A cysteine near the start of a helix is the landmark of this site on the FliG C-terminal domain-containing protein from Treponema, a flagellar motor switch protein. A 63-residue minibinder is modelled against it.

The target sequence: MKNAMTFDDIYLLKDSAVKLVLKKIDVMDLEYALMEATAEVKDAFFRNMSKCAEQMITEDMQYNTDVSCKDSFEAQQKILDTIFGLEKSGKIRLPEK

The starting binder: MSEEKKEELREAIERRAEEIFRNGKNSIEVLNELDDLLEYAENEEDEKEFRELVREVIREEGQ

Backbone model:
């Protein structure tokens, strides 16, 4: 088993890997997950999408007043599961810690 | 922005979203194709109206 990755470790992924992740996740899961994300993880996602996408997601996050921490962490886990699936299929590499 | 401009933008967004969803891609990929349409926005209120148009189209076509 290779090193376990957490959501906070996403900033270590190559931009190409982040772009693949963005193709496989739902935008609502991303919005919920980023509510409890570190600044560097947010940056990793936002620099790999369009200005329009960043503005939409940022605005939705400001108005998502009903998102609990539990909802955010569940969304983070869904994104992590997607990352692990892409690594298992050989499409991305996880960073070494 | 004018109603003519809003209708033009809505139609452009609809065409792009329809093609992208038909190809099995997600709404983030739709949003990634819309940056050039932001140049229609001349101020912050136009940008908000643009984002609302995008939300409406994605809701209607992203089922």
């Amino acid at each position: 088993m290779k090193n376990a990755m957490t959501f906070d470790d996403i900033y270590l992924l190559k931009d190409s890997a982040v772009k693949l992740v963005l193709k496989k996740i739902d935008v609502m899961d991303l919005e919920y997950a980023l509510m409890e994300a570190t600044a560097e993880v947010k940056d990793a996602f936002f620099r790999n999408m369009s200005k329009c996408a960043e503005q939409m997601i940022t605005e939705d996050m400001q108005y998502n007043t009903d998102v609990s921490c539990k909802d955010s962490f569940e969304a983070q886990q869904k994104i992590l599961d997607t990352i692990f699936g892409l690594e298992k299929s050989g499409k991305i590499r996880l960073p070494e810690k | 922005m004018s109603e003519e401009k809003k209708e033009e933008l809505r139609e452009a967004i609809e065409r792009r979203a329809e093609e992208i969803f038909r190809n099995g891609k997600n709404s983030i990929e739709v949003l990634n194709e819309l940056d050039d349409l932001l140049e229609y926005a001349e101020n912050e209120e136009d940008e908000k109206e643009f984002r609302e148009l995008v939300r409406e189209v994605i809701r209607e076509e992203g089922q």

That cysteine, target Cys52, is surrounded by the binder's Leu34, Leu38 and Phe50. The binder's second helix also runs past target Ser50, its third faces target Met56, Glu59 and Asp60, and a loop reaches toward target Leu22 and Ile25.

All structures and binding effects here are computed, not measured. Each mutant makes one replacement in the template, meaning the best binder so far, and only an improvement is carried forward.

## Mutant 1: Asp35Trp

Would Asp35Trp make a stronger or a weaker candidate for binding?

Result: Much weaker, the prediction says. The binder's aspartate rests against target Ser50 and Lys51 and hydrogen bonds to the backbone of Lys51 and Cys52. A helix begins there, and its exposed NH groups suit a small, negative side chain. Tryptophan is bulky and cannot accept those bonds, which may be why no reliable bound arrangement emerges.

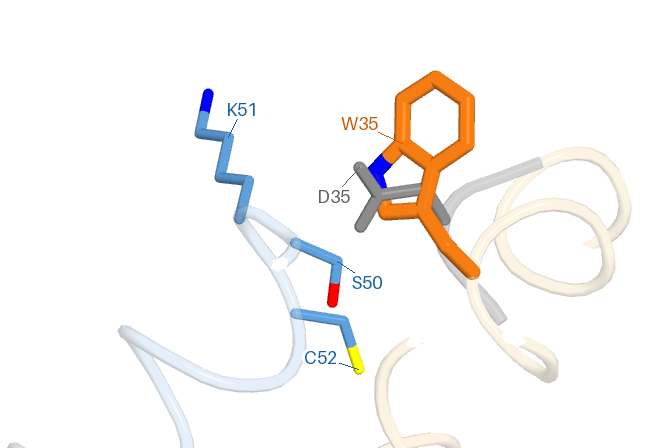
Asp35Trp, with the old side chain in gray, the new one in orange, and target Ser50, Lys51 and Cys52 in blue. These views use one predicted model apiece and draw its polar contacts as dashes; the description keeps to bonds found in a majority of the models.

## Mutant 2: Leu38Lys

What is the expected effect of Leu38Lys?

Result: It is expected to diminish binding. Leucine covers target Lys51 and Cys52, whereas lysine only grazes Lys51. Binder Asp35 also loses its contacts with Lys51, although binder Arg51 gains a hydrogen bond to target Gln55. The lost packing probably outweighs that gain.

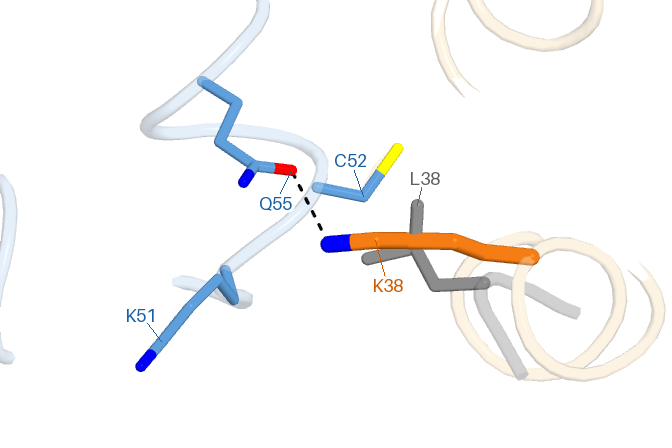
Leu38Lys beside target Lys51, Cys52 and Gln55.

## Mutant 3: Arg51Tyr

Is Arg51Tyr likely to reinforce the interaction?

Result: No, it is predicted to undermine it. The binder's arginine lies along target Gln55 and Met56 and forms a salt bridge with Glu59. Tyrosine keeps the first two contacts and reaches target Cys52, but has no charge to offer Glu59, a likely cost. Binder Leu38 also loses touch with Cys52.

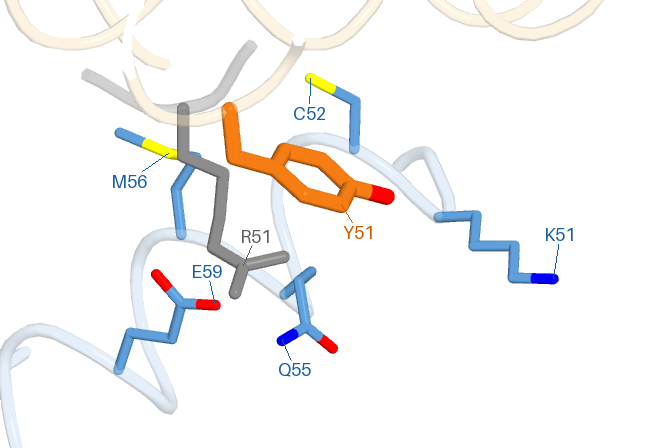
Arg51Tyr with target Cys52, Gln55, Met56 and Glu59.

## Mutant 4: Ser27Gln

If we swap in Ser27Gln, does the binder hold on any differently?

Result: Yes, it holds on better in the model. Serine hardly reaches target Val27, while the longer glutamine settles against it, plausibly covering more of its nonpolar surface. Binder Arg51 also gains a hydrogen bond to target Gln55. Ser27Gln joins the template.

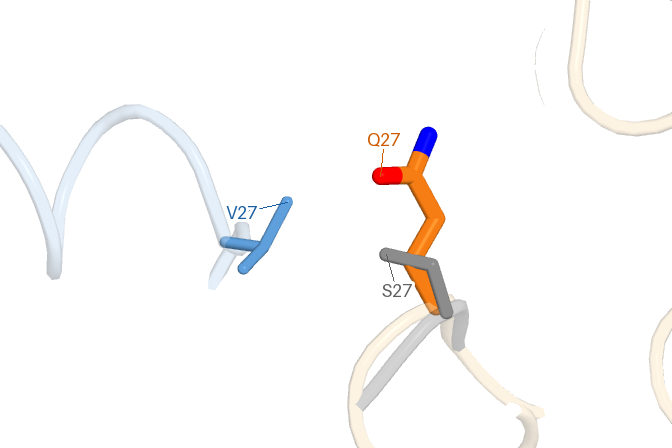
Ser27Gln next to target Val27.

## Mutant 5: Asn26Asp

Is the Asn26Asp mutant a stronger or a weaker candidate?

Result: Far weaker, by prediction. The binder's loop asparagine hydrogen bonds to the backbone of target Leu22, Lys23 and Ile25, where a helix ends and carbonyl oxygens tend to be exposed. Aspartate has a similar shape but trades the donor NH2 for a negative oxygen, probably a poor match for carbonyls. The mutant cannot be placed with confidence.

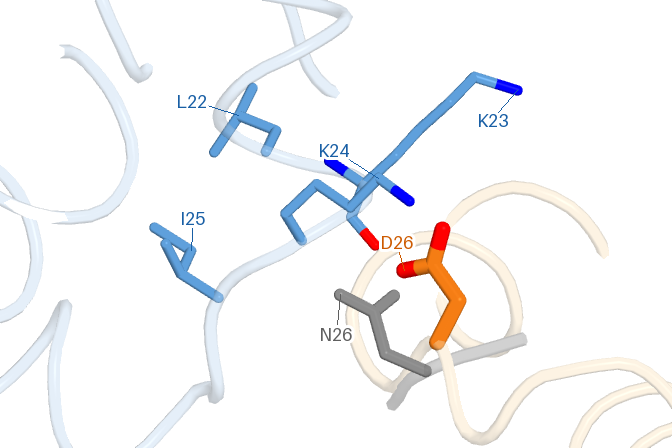
Asn26Asp with target Leu22, Lys23, Lys24 and Ile25.

## Mutant 6: Asn32Asp

What should we expect Asn32Asp to do to binding?

Result: It is expected to diminish binding sharply. Both side chains touch target Ser50, and the hydrogen bonds to it persist. Binder Leu34 loses target Cys52 as binder Phe50 gains it, and binder Asp35 stops leaning on target Lys51. These shifts hardly explain so large a drop; a second negative charge one turn from Asp35 may contribute.

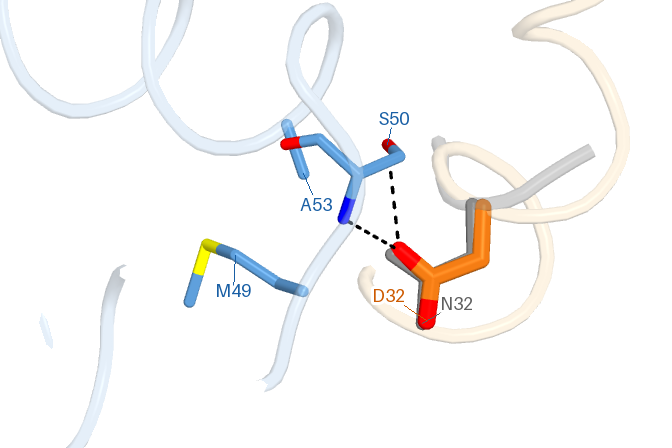
Asn32Asp near target Met49, Ser50 and Ala53.

## Mutant 7: Arg51Thr

Is the interaction likely to be strengthened by Arg51Thr?

Result: No, the modelled interaction is badly undermined. Arginine spans target Gln55, Met56 and Glu59, supplying a hydrogen bond, packing and a salt bridge. With threonine, no dependable complex appears. It lacks both reach and charge, which could explain why it fares worse than tyrosine.

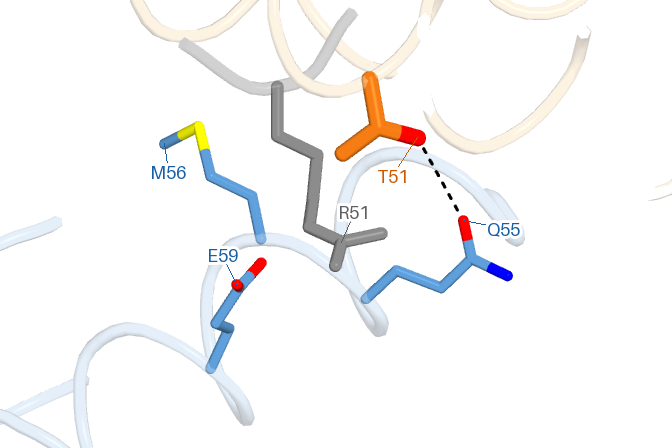
Arg51Thr facing target Gln55, Met56 and Glu59.

## Mutant 8: Leu34Phe

Does Leu34Phe change the binder's hold?

Result: Yes, it is predicted to lose much of its hold. Phenylalanine touches target Cys52 as leucine does, but binder Leu38 no longer does so. The rigid ring may crowd its neighbour, though the contacts alone do not account for the size of the loss.

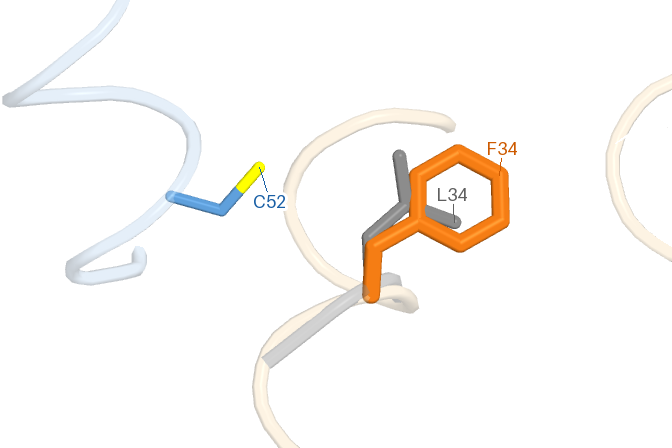
Leu34Phe beside target Cys52.

## Mutant 9: Leu31Tyr

Would Leu31Tyr give a stronger or a weaker binder?

Result: Stronger, according to the model. The partners stay the same: a backbone hydrogen bond to target Ser50 and packing against target Ala53 and Met56. The contacts therefore leave the gain unexplained, although aromatic rings often sit well against methionine. Leu31Tyr joins Ser27Gln in the template.

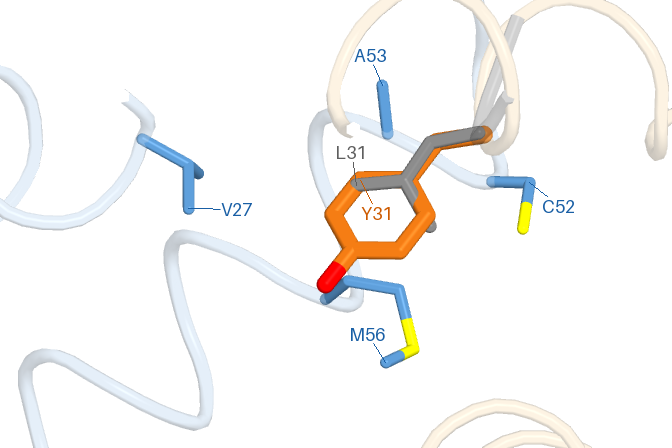
Leu31Tyr among target Val27, Cys52, Ala53 and Met56.

## Mutant 10: Asn26Asp

What is the expected effect of Asn26Asp on this updated template?

Result: It is again expected to diminish binding greatly. Asparagine here bonds to the backbone of target Leu22 and Ile25, and aspartate leaves the binder's placement uncertain. The repeat supports the idea that this spot needs a hydrogen bond donor.

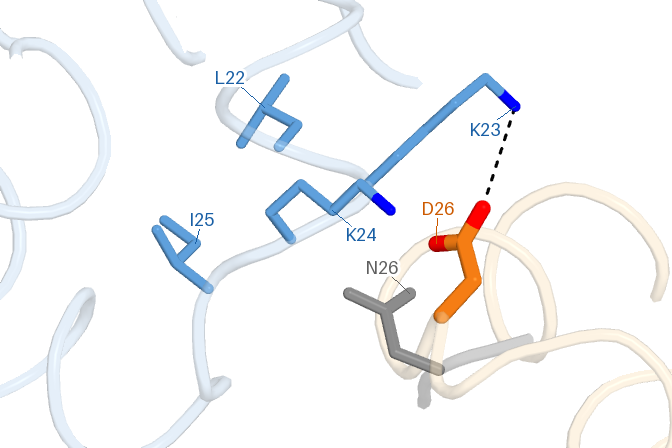
Asn26Asp alongside target Leu22 through Ile25.

## Mutant 11: Leu38Arg

Is Leu38Arg likely to reinforce the interaction?

Result: No, predicted binding stays about the same. Arginine preserves leucine's packing against target Lys51 and Cys52. Binder Asp35 and Phe50 gain packing on that cysteine while binder Leu34 loses it. Binder Tyr31 also drops its bond to target Ser50, and Asp35 its packing on target Lys51. The changes may roughly cancel, and the template keeps leucine.

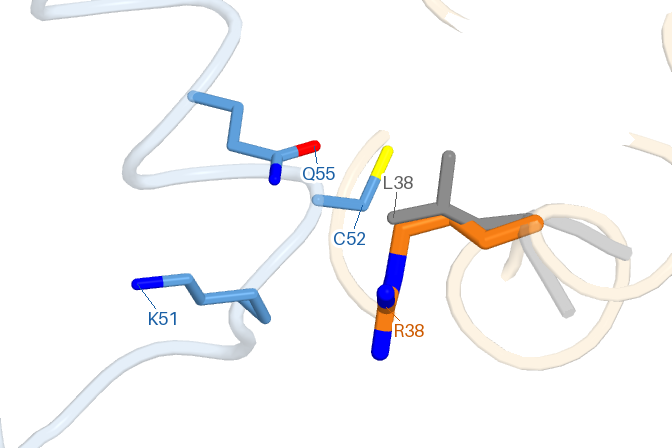
Leu38Arg with target Lys51, Cys52 and Gln55.

## Mutant 12: Asp35Tyr

With Asp35Tyr swapped in, does the binder grip any differently?

Result: Yes, its computed grip is far weaker. Aspartate hydrogen bonds to target Ser50 and the backbone of Lys51 and Cys52, whereas tyrosine merely rests on Ser50. Nearby packing reshuffles, including a new contact between binder Asn32 and target Met49, but apparently cannot make up for those bonds.

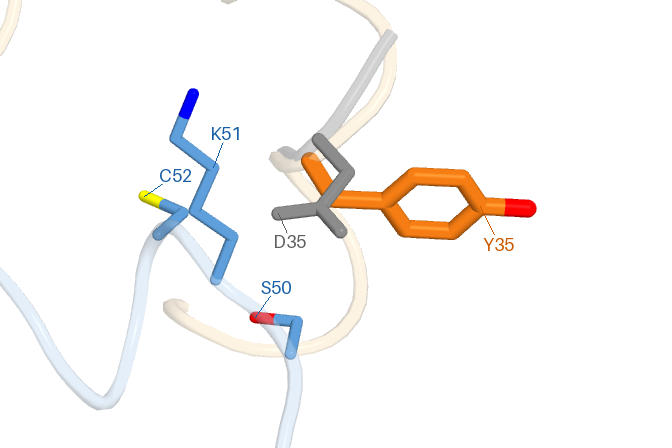
Asp35Tyr near target Ser50, Lys51 and Cys52.

## Mutant 13: Asp46Glu

Does Asp46Glu make a stronger or a weaker candidate?

Result: Stronger, as modelled. Neither residue makes lasting contact with the target, so contacts do not explain the gain. Glutamate generally suits helices better than aspartate and might steady the binder's third helix, where it sits. Asp46Glu enters the template.

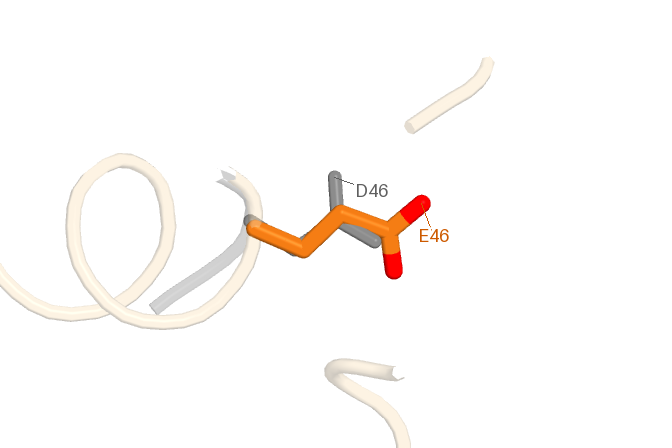
Asp46Glu, with no target residue close enough to draw.

## Mutant 14: Tyr31Asn

How is Tyr31Asn expected to affect binding?

Result: It is expected to diminish it. Asparagine keeps the backbone bond to target Ser50 and the contact with Ala53, but loses target Met56. Leucine and tyrosine both reach that methionine, suggesting that this position needs a sizeable nonpolar surface.

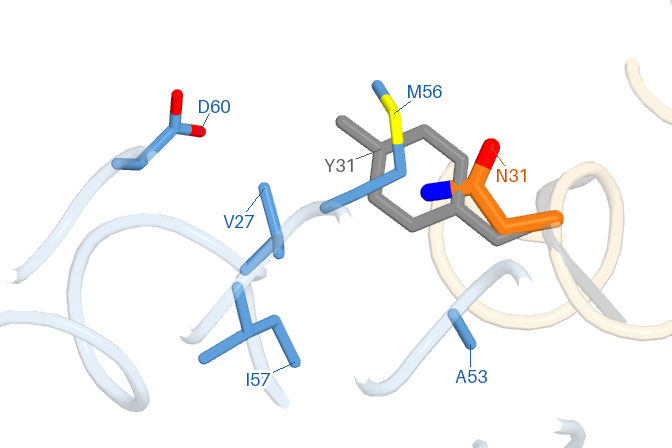
Tyr31Asn with target Val27, Ala53, Met56, Ile57 and Asp60.

## Mutant 15: Asp35Glu

Is the interaction likely to be reinforced by Asp35Glu?

Result: No, it is predicted to be severely undermined. Glutamate keeps the charge and the bonds to the backbone of target Lys51 and Cys52, and also touches target Ser50. Only binder Leu34's contact with Cys52 disappears, which scarcely explains the drop. Fitting an extra methylene into the same space may strain the interface.

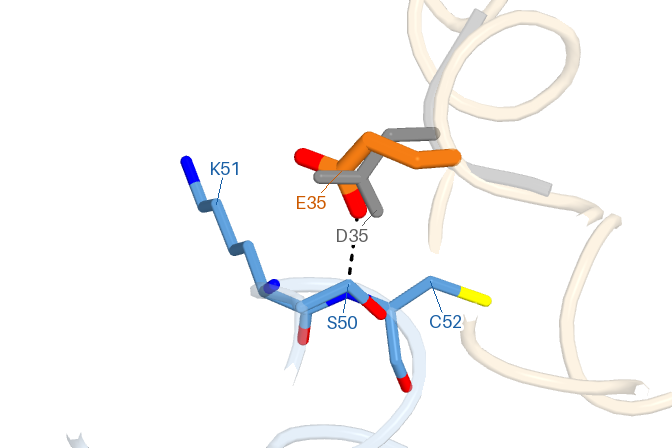
Asp35Glu beside target Ser50, Lys51 and Cys52.

## Mutant 16: Leu38Arg

Now that the template carries Glu46, does Leu38Arg alter its hold?

Result: Yes, it loses hold in the prediction. Arginine still lies against target Lys51 and Cys52, and the surrounding contacts shift just as in mutant 11, so they do not explain the different outcome. On neither template does arginine beat leucine.

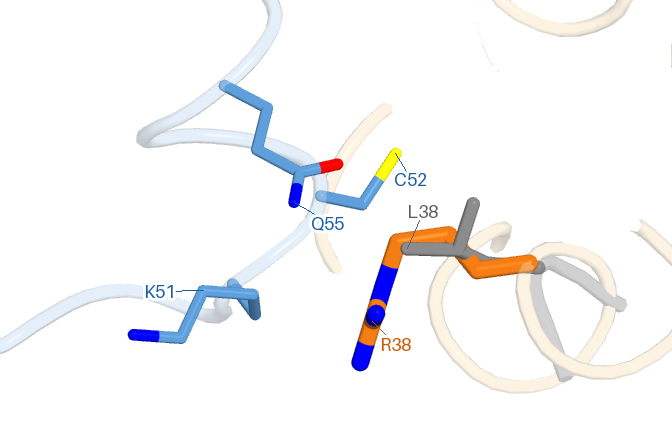
Leu38Arg near target Lys51, Cys52 and Gln55.

## Mutant 17: Arg59Ala

Would Arg59Ala be a stronger or a weaker candidate?

Result: Neither; predicted binding is about equivalent. This position on the binder's third helix has no persistent target contact as either arginine or alanine, so there is probably little to lose. The template keeps arginine.

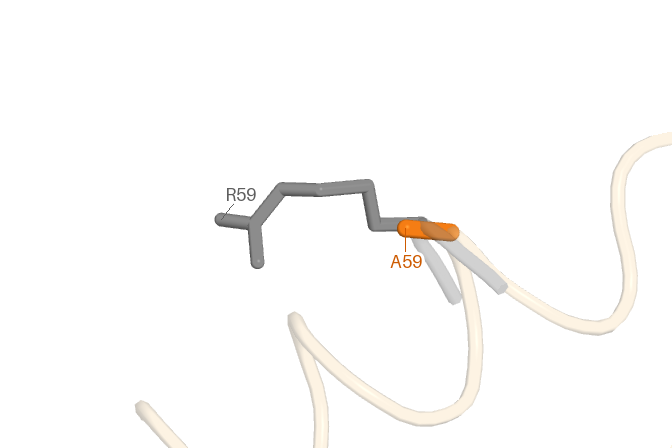
Arg59Ala, with no target residue near enough to show.

## The final design

The best design overall is Ser27Gln + Leu31Tyr + Asp46Glu. It is predicted to bind far better than the starting binder, with a confidently modelled interface.

Its sequence: MSEEKKEELREAIERRAEEIFRNGKNQIEVYNELDDLLEYAENEEEEKEFRELVREVIREEGQ

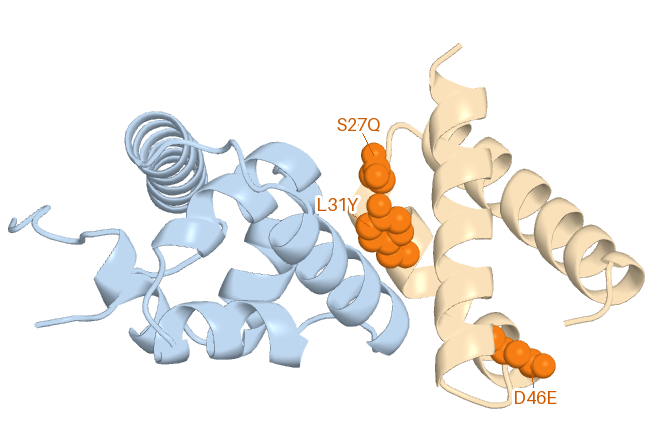
The final complex, with the target in pale blue, the binder in pale orange, and the side chains of Ser27Gln + Leu31Tyr + Asp46Glu as orange spheres.

## What this target wants

The predictions favor precise polar contacts with the target's backbone. Binder Asn26 serves target Leu22 and Ile25, binder Asn32 meets target Ser50, and binder Asp35 caps the helix beginning at target Lys51. Even the conservative replacements tried at these positions carry large predicted costs.

Around these anchors, they favor well-fitted packing: leucines at binder positions 34 and 38 against target Cys52, tyrosine at 31 against target Ala53 and Met56, and glutamine at 27 against target Val27. On the binder's third helix, they favor the long, positive Arg51 reaching target Glu59, and glutamate at 46, away from the interface. In the final model, binder Arg55 also pairs with target Glu59 and Asp60, and binder Glu47 with target Lys51, though no mutant tests either.

On the binder, the predictions argue against negative charge at 26 or 32, anything larger than aspartate at 35, phenylalanine at 34, a small polar residue at 31, positive charge at 38, and giving up the arginine at 51.